The target is the 14 kDa subunit of replication protein A from the snail Pomacea canaliculata, part of the complex that binds single-stranded DNA in eukaryotes. The site is a largely helical surface bordered by loops, and the binder is a nanobody of 123 residues. All structures and binding effects described here are predicted by computation, and none has been measured.

Target sequence: MNSNSSRHRINAALMPKYHGRQVCLLGKAKDVDPNGTYFTLTSSDGRDVRITLNEPLSEYVAGLTEVHGVVQGNSIICDNYVLFSEEASNKFDMVLYNQAVEMMEKAADYYIQGVEQE

Starting nanobody: QVQLQESGGGLVQAGGSLRLSCTASGRTSGIGVMGWFRQAPGKDREFVAAIIGGMILTDNAGSVKGRFTISRDNAKNTVYLQMNSLKPEDTAVYYCAALVIENGNSANVTEYWGQGTQVTVSS

Computed backbone of the complex, before any changes:
């Protein structure tokens, strides 16, 4: 369900700036807790982030995953997540995606760099 | 050396729909990302949707979830943003943006922005 505040699409390096705020973190899921209470997400910048769940997982989680939640220290408290197919996960250009994330962060500084780079 | 031209903005009543278009011209080979961002008065610019390496990503954080759809016509180097169930809070300037991959290296990109198109949703 929608919240009253927007979520910022970030990579792991940006997490300290967004402590206590709602974020969207896309990465590759791994190392799922056998009890389903947390897993690791490798962010688009290559850094691992702990994803903590309020309810145990009820499905297999692996590969490209988008996590929506609140930054809490070095982890994200997950409200919701989106799984992508194995095919999509294998074809995804994570390096290019990280460039897009960095572009969005520059734009959020209230200065729009809307000119061609020559 | 890429130019982006947005079109399709305008005034619409709440609950209505608009379709934005963004056409890329110039040296369009190497475009790896095309997408949409928006900026409302007094707010930070925010991500709306993008196509990255053929994969569609839409901002699933609350504000546009399930209402906006991005698509692409490769033959025309054009991306579209279909905006349904519009709300007054969707009022913003919508910018098209692209990342062009240099020398086949996704870590080396040049970013381009369009001039923006105004979308105004009246209640």
């Amino acid at each position: 369900m929608n919240s009253n505040s927007s979520r910022h699409r970030i990579n792991a390096a940006l997490m300290p700036k967004y402590h206590g705020r709602q974020v969207c973190l896309l990465g590759k899921a791994k190392d799922v807790d056998p009890n389903g209470t947390y897993f690791t997400l490798t962010s688009s910048d290559g850094r691992d982030v702990r994803i903590t769940l309020n309810e145990p997982l009820s499905e297999y989680v692996a590969g490209l995953t988008e996590v929506h939640g609140v930054v809490q220290g070095n982890s994200i408290i997950c409200d919701n997540y989106v799984l992508f197919s194995e095919e999509a996960s294998n074809k995804f250009d994570m390096v290019l995606y990280n460039q897009a994330v960095e572009m969005m962060e520059k734009a959020a500084d209230y200065y729009i760099q809307g000119v061609e780079q020559e | 050396q890429v130019q982006l031209q947005e079109s399709g903005g305008g005034l619409v009543q709440a609950g209505g729909s608009l379709r934005l278009s963004c056409t890329a011209s110039g040296r369009t080979s190497g475009i790896g990302v095309m997408g949409w961002f928006r900026q409302a008065p007094g707010k930070d610019r925010e991500f709306v949707a993008a196509i990255i390496g053929g994969m569609i990503l839409t901002d699933n954080a609350g504000s546009v979830k399930g209402r906006f759809t991005i698509s692409r016509d490769n033959a025309k180097n054009t991306v579209y943003l279909q905006m349904n169930s519009l709300k007054p809070e969707d009022t913003a300037v919508y910018y098209c943006a692209a990342l062009v991959i240099e020398n086949g290296n996704s870590a080396n990109v040049t970013e381009y922005w369009g001039q923006g198109t105004q979308v105004t949703v009246s209640s």

Residues are numbered sequentially along each chain, without an antibody numbering scheme. In the starting model, the binder's CDR3 lies along target V95, L96, Q99, A100 and M103, and its CDR2 reaches target F84, F92 and Y97. Binder framework residues cover target M103, M104 and A107. Each variant is made from the best design so far, the incumbent, and compared with it.

The variant with I52->L and I101->M should, by prediction, bind the target more tightly than the starting design. Binder position 52, in CDR2, rests against target L96 and Y97 before and after, and position 101, in CDR3, stays on target L96, while binder L57 loses target F92. The new side chains may fit the same nonpolar surface better, but the contacts do not explain the gain or assign it to either mutation. Both are carried forward.

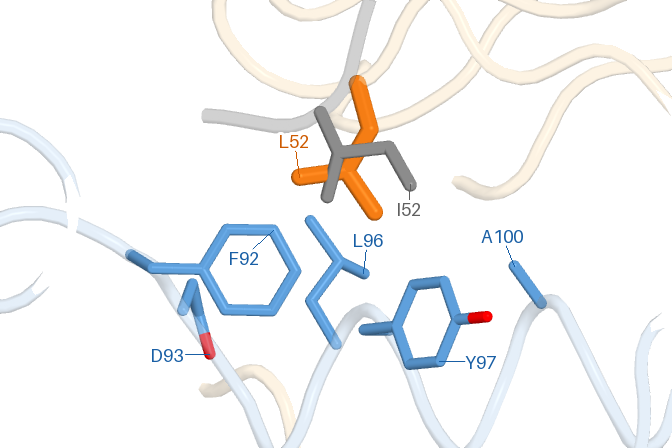
I52->L is shown with target F92, D93, L96, Y97 and A100, the old side chain in gray, the new in orange and the target's residues in blue. Dashes in these pictures mark polar contacts in a single prediction; a bond that most other predictions lack is treated as absent in the text.

The binder bearing L99->P is predicted to engage the target far less tightly than the incumbent does. Binder L99, in CDR3, lies against target Q99, A100 and M103, whereas the proline variant cannot be placed reliably. Proline has less reach than leucine and restricts the backbone, so it may cost both the contact and the shape of the loop.

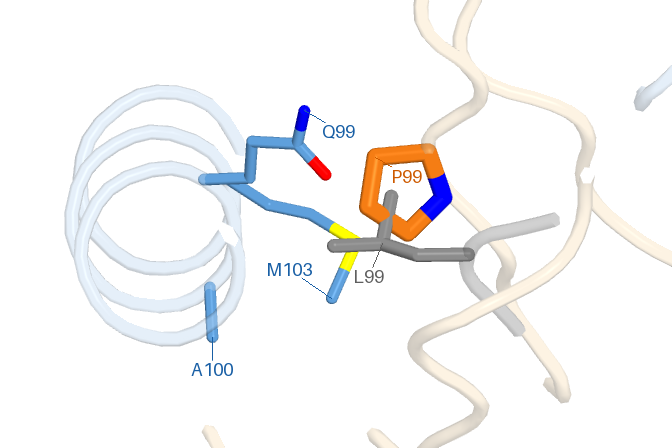
L99->P is shown with target Q99, A100 and M103.

In this model, L52->F with L99->I appears to leave the binder much worse at binding the target. Binder F52 keeps target L96 and Y97 and adds F92 and D93, I99 keeps the partners of the leucine, and binder W113 gains target M103. Contacts alone do not account for the decline. The ring may be too bulky, or the branching of isoleucine near the backbone may fit poorly.

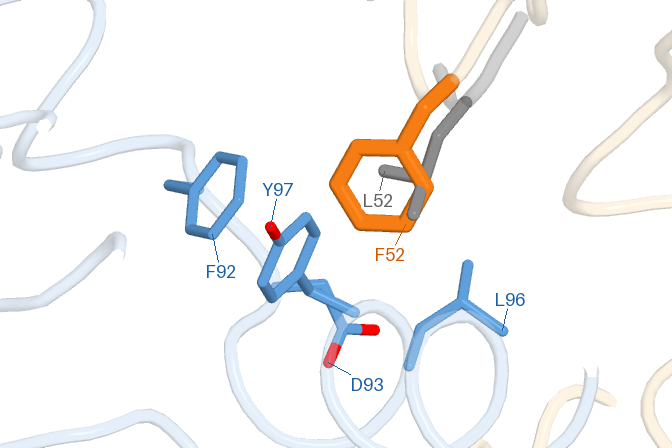
L52->F is shown with target F92, D93, L96 and Y97.

With S106->N on the binder, predicted affinity decreases relative to the incumbent. This CDR3 serine hydrogen-bonds to target D93, touches V95 and L96, and forms a backbone hydrogen bond with target Q99. Asparagine keeps the bond to D93 and the neighboring contacts but loses the bond to Q99, which suggests that a larger side chain displaces the loop.

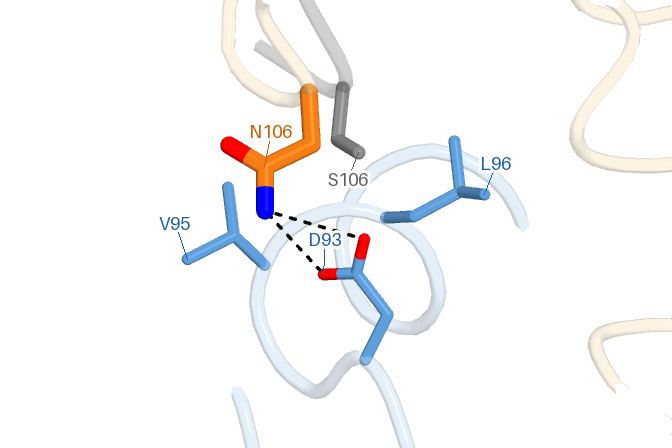
S106->N is shown with target D93, V95 and L96.

The mutations T58->D and L99->W are made to the binder, and the computed outcome for binding is a decline. In CDR2, T58 only grazes target R9, and D58 finds no lasting partner. Binder W99 retains target M103 but gives up Q99 and A100. Elsewhere, binder R45 and W113 gain target Y111, and binder V109 gains target M103 as F37 loses it. The backbone bond from binder S106 to target Q99 also goes, as does the salt bridge from binder E111 to target K106. The large indole may shift the whole interface, although the aspartate could contribute.

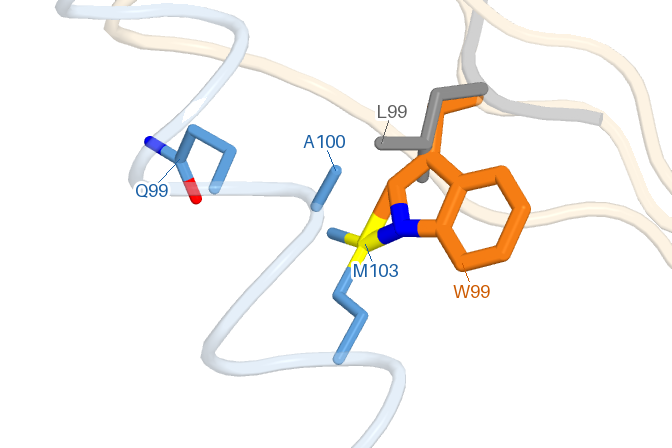
L99->W is shown with target Q99, A100 and M103.

For G32->I, the modelled effect is a far looser hold on the target. Binder G32, in CDR1, makes only marginal contact with target L96, and with isoleucine no dependable arrangement of the complex emerges. There may be no room for a side chain here, or the loop may need a backbone conformation that favors glycine.

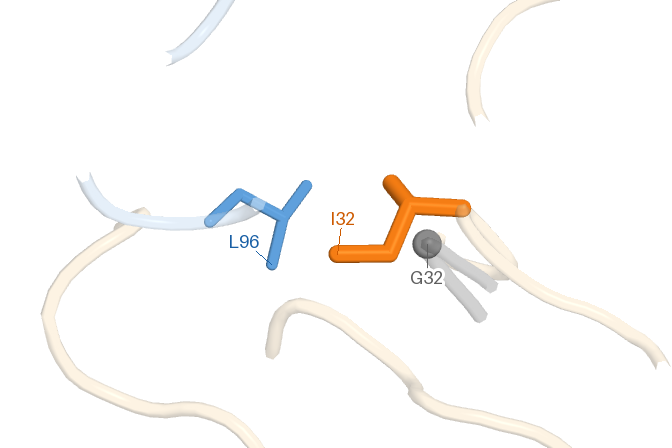
G32->I is shown with target L96.

The variant with G32->K and V109->D is expected to bind far less tightly than the incumbent. Beforehand, binder G32 brushes target L96 and V109, in CDR3, leans on target Q99; afterward the binder's position is uncertain. The result fits a need for glycine at 32, but the cost of partly burying a charge at 109 could also explain it.

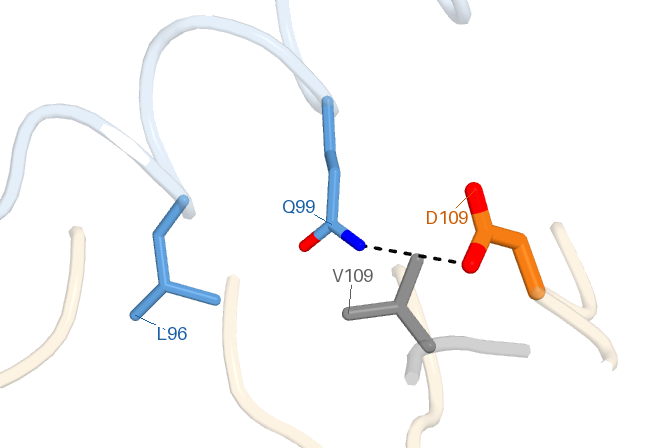
V109->D is shown with target L96 and Q99.

The binder bearing L57->A and D59->N, both in CDR2, engages the target far less tightly in the model. In the incumbent, L57 contacts target Y97 and M104, while D59 lies at the fringe of target R7 and H8. The variant yields no trustworthy complex. Loss of the leucine's hydrophobic bulk is a plausible cause, though neither mutation is tested alone.

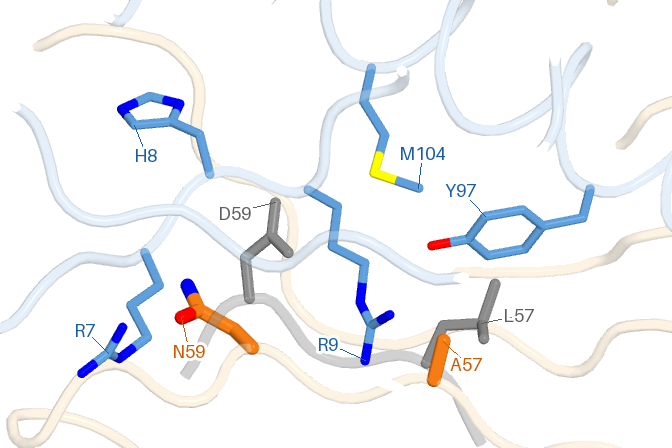
L57->A and D59->N are shown with target R7, H8, R9, Y97 and M104.

In this model, V109->Y appears to make the binder much worse at binding. The compact valine sits against target Q99, and the tyrosine variant has no well-defined placement. Because this mutation comes alone, it shows that binder position 109 is sensitive in its own right, perhaps because the space beside the helix suits a small nonpolar group.

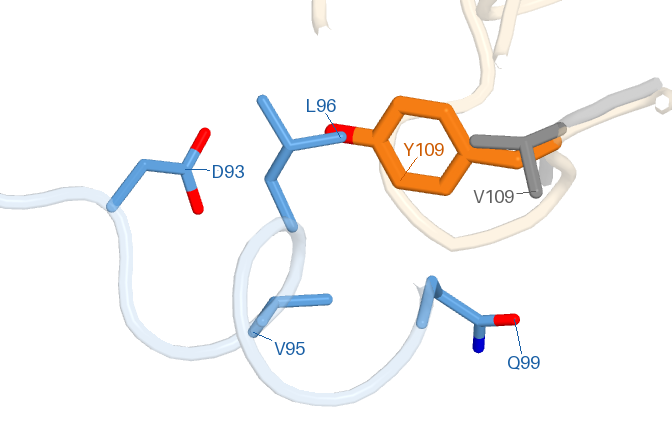
V109->Y is shown with target D93, V95, L96 and Q99.

With L99->V and S106->I on the binder, computed affinity falls steeply relative to the incumbent. The original residues together span target D93, V95, L96, Q99, A100 and M103, and the new contacts cannot be read with confidence. Valine is shorter than leucine, and the isoleucine side chain cannot hydrogen-bond to D93, so either could loosen CDR3.

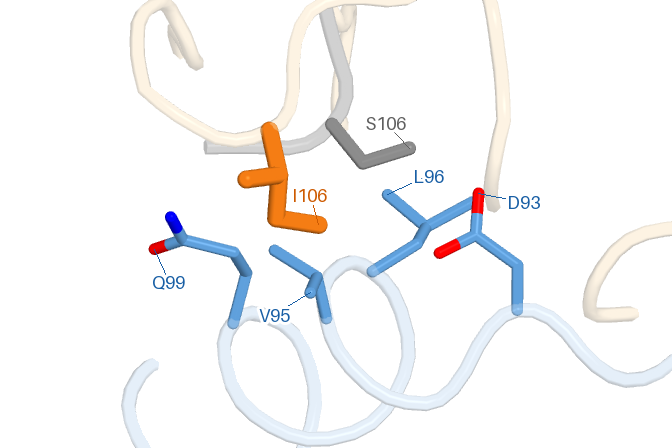
S106->I is shown with target D93, V95, L96 and Q99, with the variant laid onto the incumbent's pose.

The mutations L52->F and L57->I are made to the binder, and the predicted outcome is a large decline. Binder position 52 keeps target Y97 but trades L96 for A100, and position 57 moves from target Y97 and M104 to F84 and F92. Binder M55 gains target L64 and A88, while S106 loses its backbone bond to target Q99. CDR2 seems to settle differently, at some cost to CDR3. This is the second poor result with F52, but a partner mutation accompanies it each time.

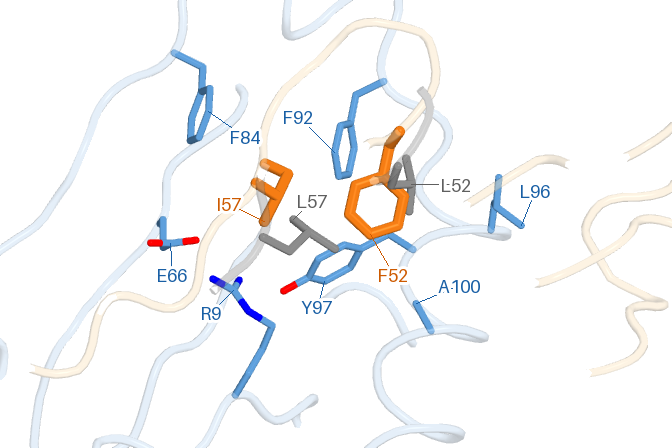
L52->F and L57->I are shown with target R9, E66, F84, F92, L96, Y97 and A100.

For L57->G with N108->V, the expected effect is a much looser hold. Binder L57 loses the side chain that meets target Y97 and M104, whereas N108, in CDR3, has only a glancing contact with target Q99 to lose. The model cannot settle on a bound arrangement. The resemblance to the alanine variant points toward position 57, without excluding a role for 108.

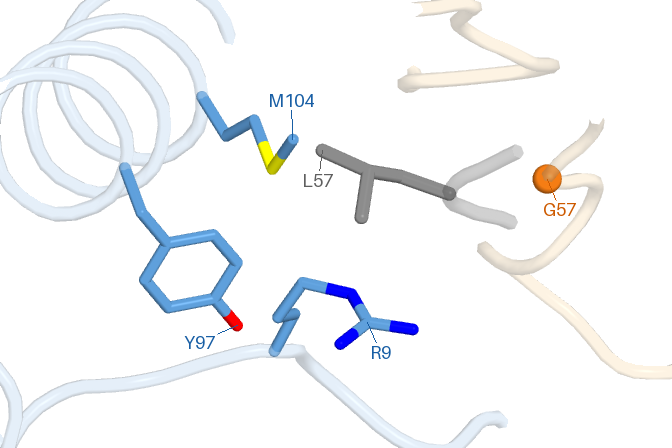
L57->G is shown with target R9, Y97 and M104, with the variant superimposed on the incumbent's pose.

The variant with V33->M and D59->T should bind more tightly than the incumbent, according to the model. In CDR1, V33 contacts target L96, whereas M33 lightly reaches A100 and M103. Binder position 59 remains peripheral, moving from target R7 and H8 to S6 and R7. Meanwhile binder L99 gains target L96, and W113 gains target M103. The benefit may therefore be indirect, through better seating of other hydrophobic residues, and cannot be credited to one mutation. Both enter the incumbent.

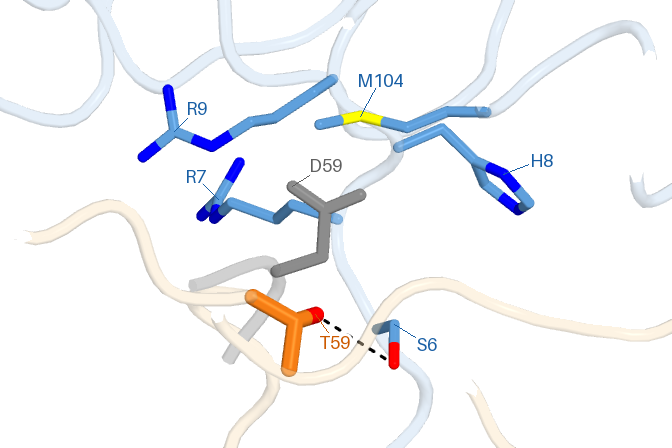
D59->T is shown with target S6, R7, H8, R9 and M104.

The binder bearing M55->F is predicted to engage the target more tightly than this new incumbent does. The CDR2 methionine touches target L64, F84 and F92, and phenylalanine keeps F92 while exchanging the others for A88 and K91. A rigid ring plausibly suits a patch formed by an aromatic side chain, an alanine and the aliphatic part of a lysine. The gain belongs to this mutation alone, and it is retained.

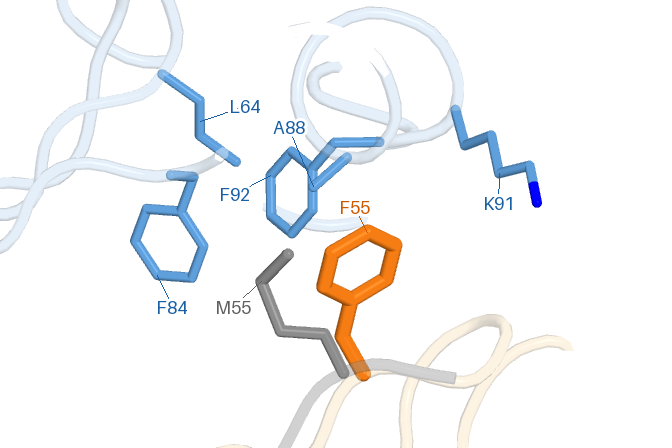
M55->F is shown with target L64, F84, A88, K91 and F92.

In this model, L57->F appears to leave the binder worse at binding the target. Binder L57 now contacts only target Y97, and phenylalanine adds R9 and F92. The wider contact does not explain the loss, although the ring may crowd a region where binder F55 already meets target F92.

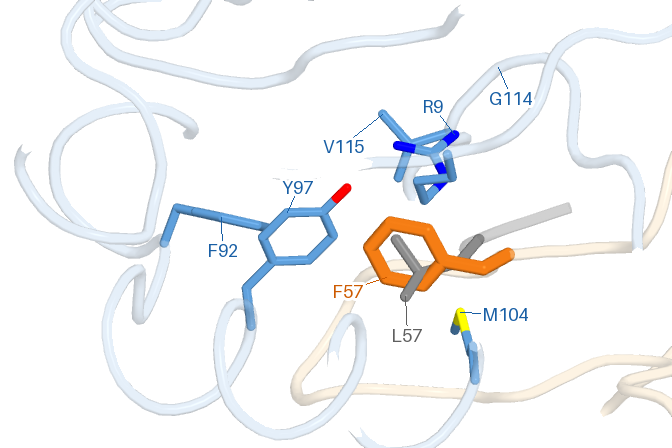
L57->F is shown with target R9, F92, Y97, M104, G114 and V115.

With S106->K on the binder, predicted affinity drops sharply relative to the incumbent. Lysine keeps none of the serine's steady interactions with target D93, V95, L96 and Q99. Binder A107 also loses its backbone bond to target Q99, and binder N60 parts from target R7. A positive charge near D93 might seem attractive, but no salt bridge appears, probably because the side chain is too long for this close approach.

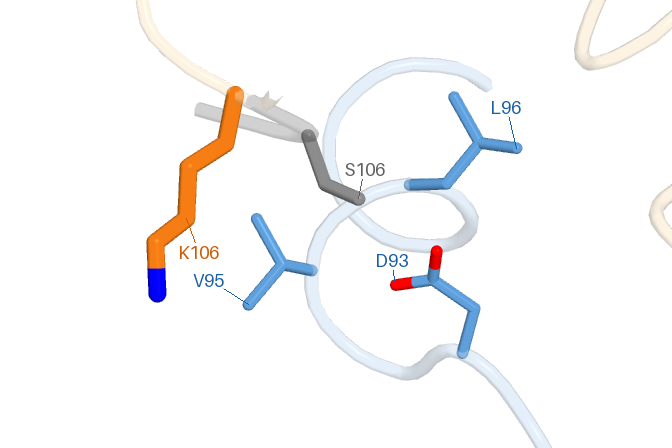
S106->K is shown with target D93, V95 and L96.

The best design overall carries V33->M, I52->L, M55->F, D59->T and I101->M. It is predicted to bind far better than the starting nanobody, and its interface is modelled with confidence.

Final sequence: QVQLQESGGGLVQAGGSLRLSCTASGRTSGIGMMGWFRQAPGKDREFVAAILGGFILTTNAGSVKGRFTISRDNAKNTVYLQMNSLKPEDTAVYYCAALVMENGNSANVTEYWGQGTQVTVSS

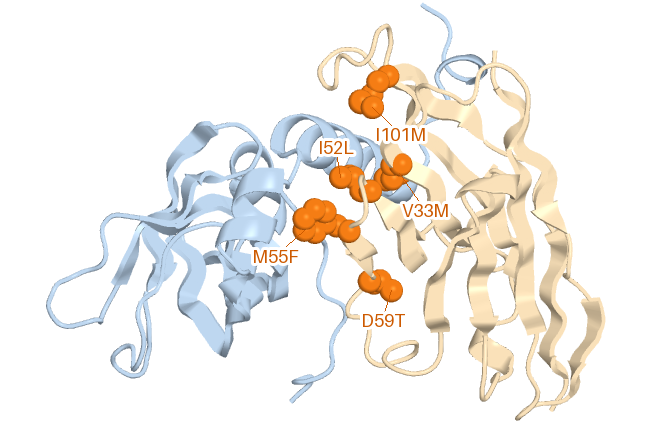
The final complex is shown with the target in pale blue, the binder in pale orange and the side chains that differ from the start as orange spheres.

The predictions favor a binder that covers target L96, Y97, A100 and M103 with hydrophobic side chains of moderate size. Leucine is preferred at binder positions 52, 57 and 99, although much of that evidence comes from paired mutations. An aromatic ring is favored at 55, against target A88, K91 and F92. Methionines at 33 and 101 and threonine at 59 belong to favorable pairs, with their separate contributions unknown. Binder F37, F47 and W113 extend the nonpolar contact over target M103, M104 and A107, and binder E111 pairs with target K106, though none of these is varied.

In CDR3, the predictions favor serine at 106, bonded to target D93, with the backbone at binder 106 and 107 held against target Q99 and a compact valine at 109. They disfavor replacing binder G32 with a large residue, lengthening 106, placing tyrosine at 109, and shrinking, enlarging or reshaping the leucines at 57 and 99. Additional contacts do not reliably improve predicted binding at this site, where side-chain fit and the hydrogen bonds of CDR3 appear to matter more.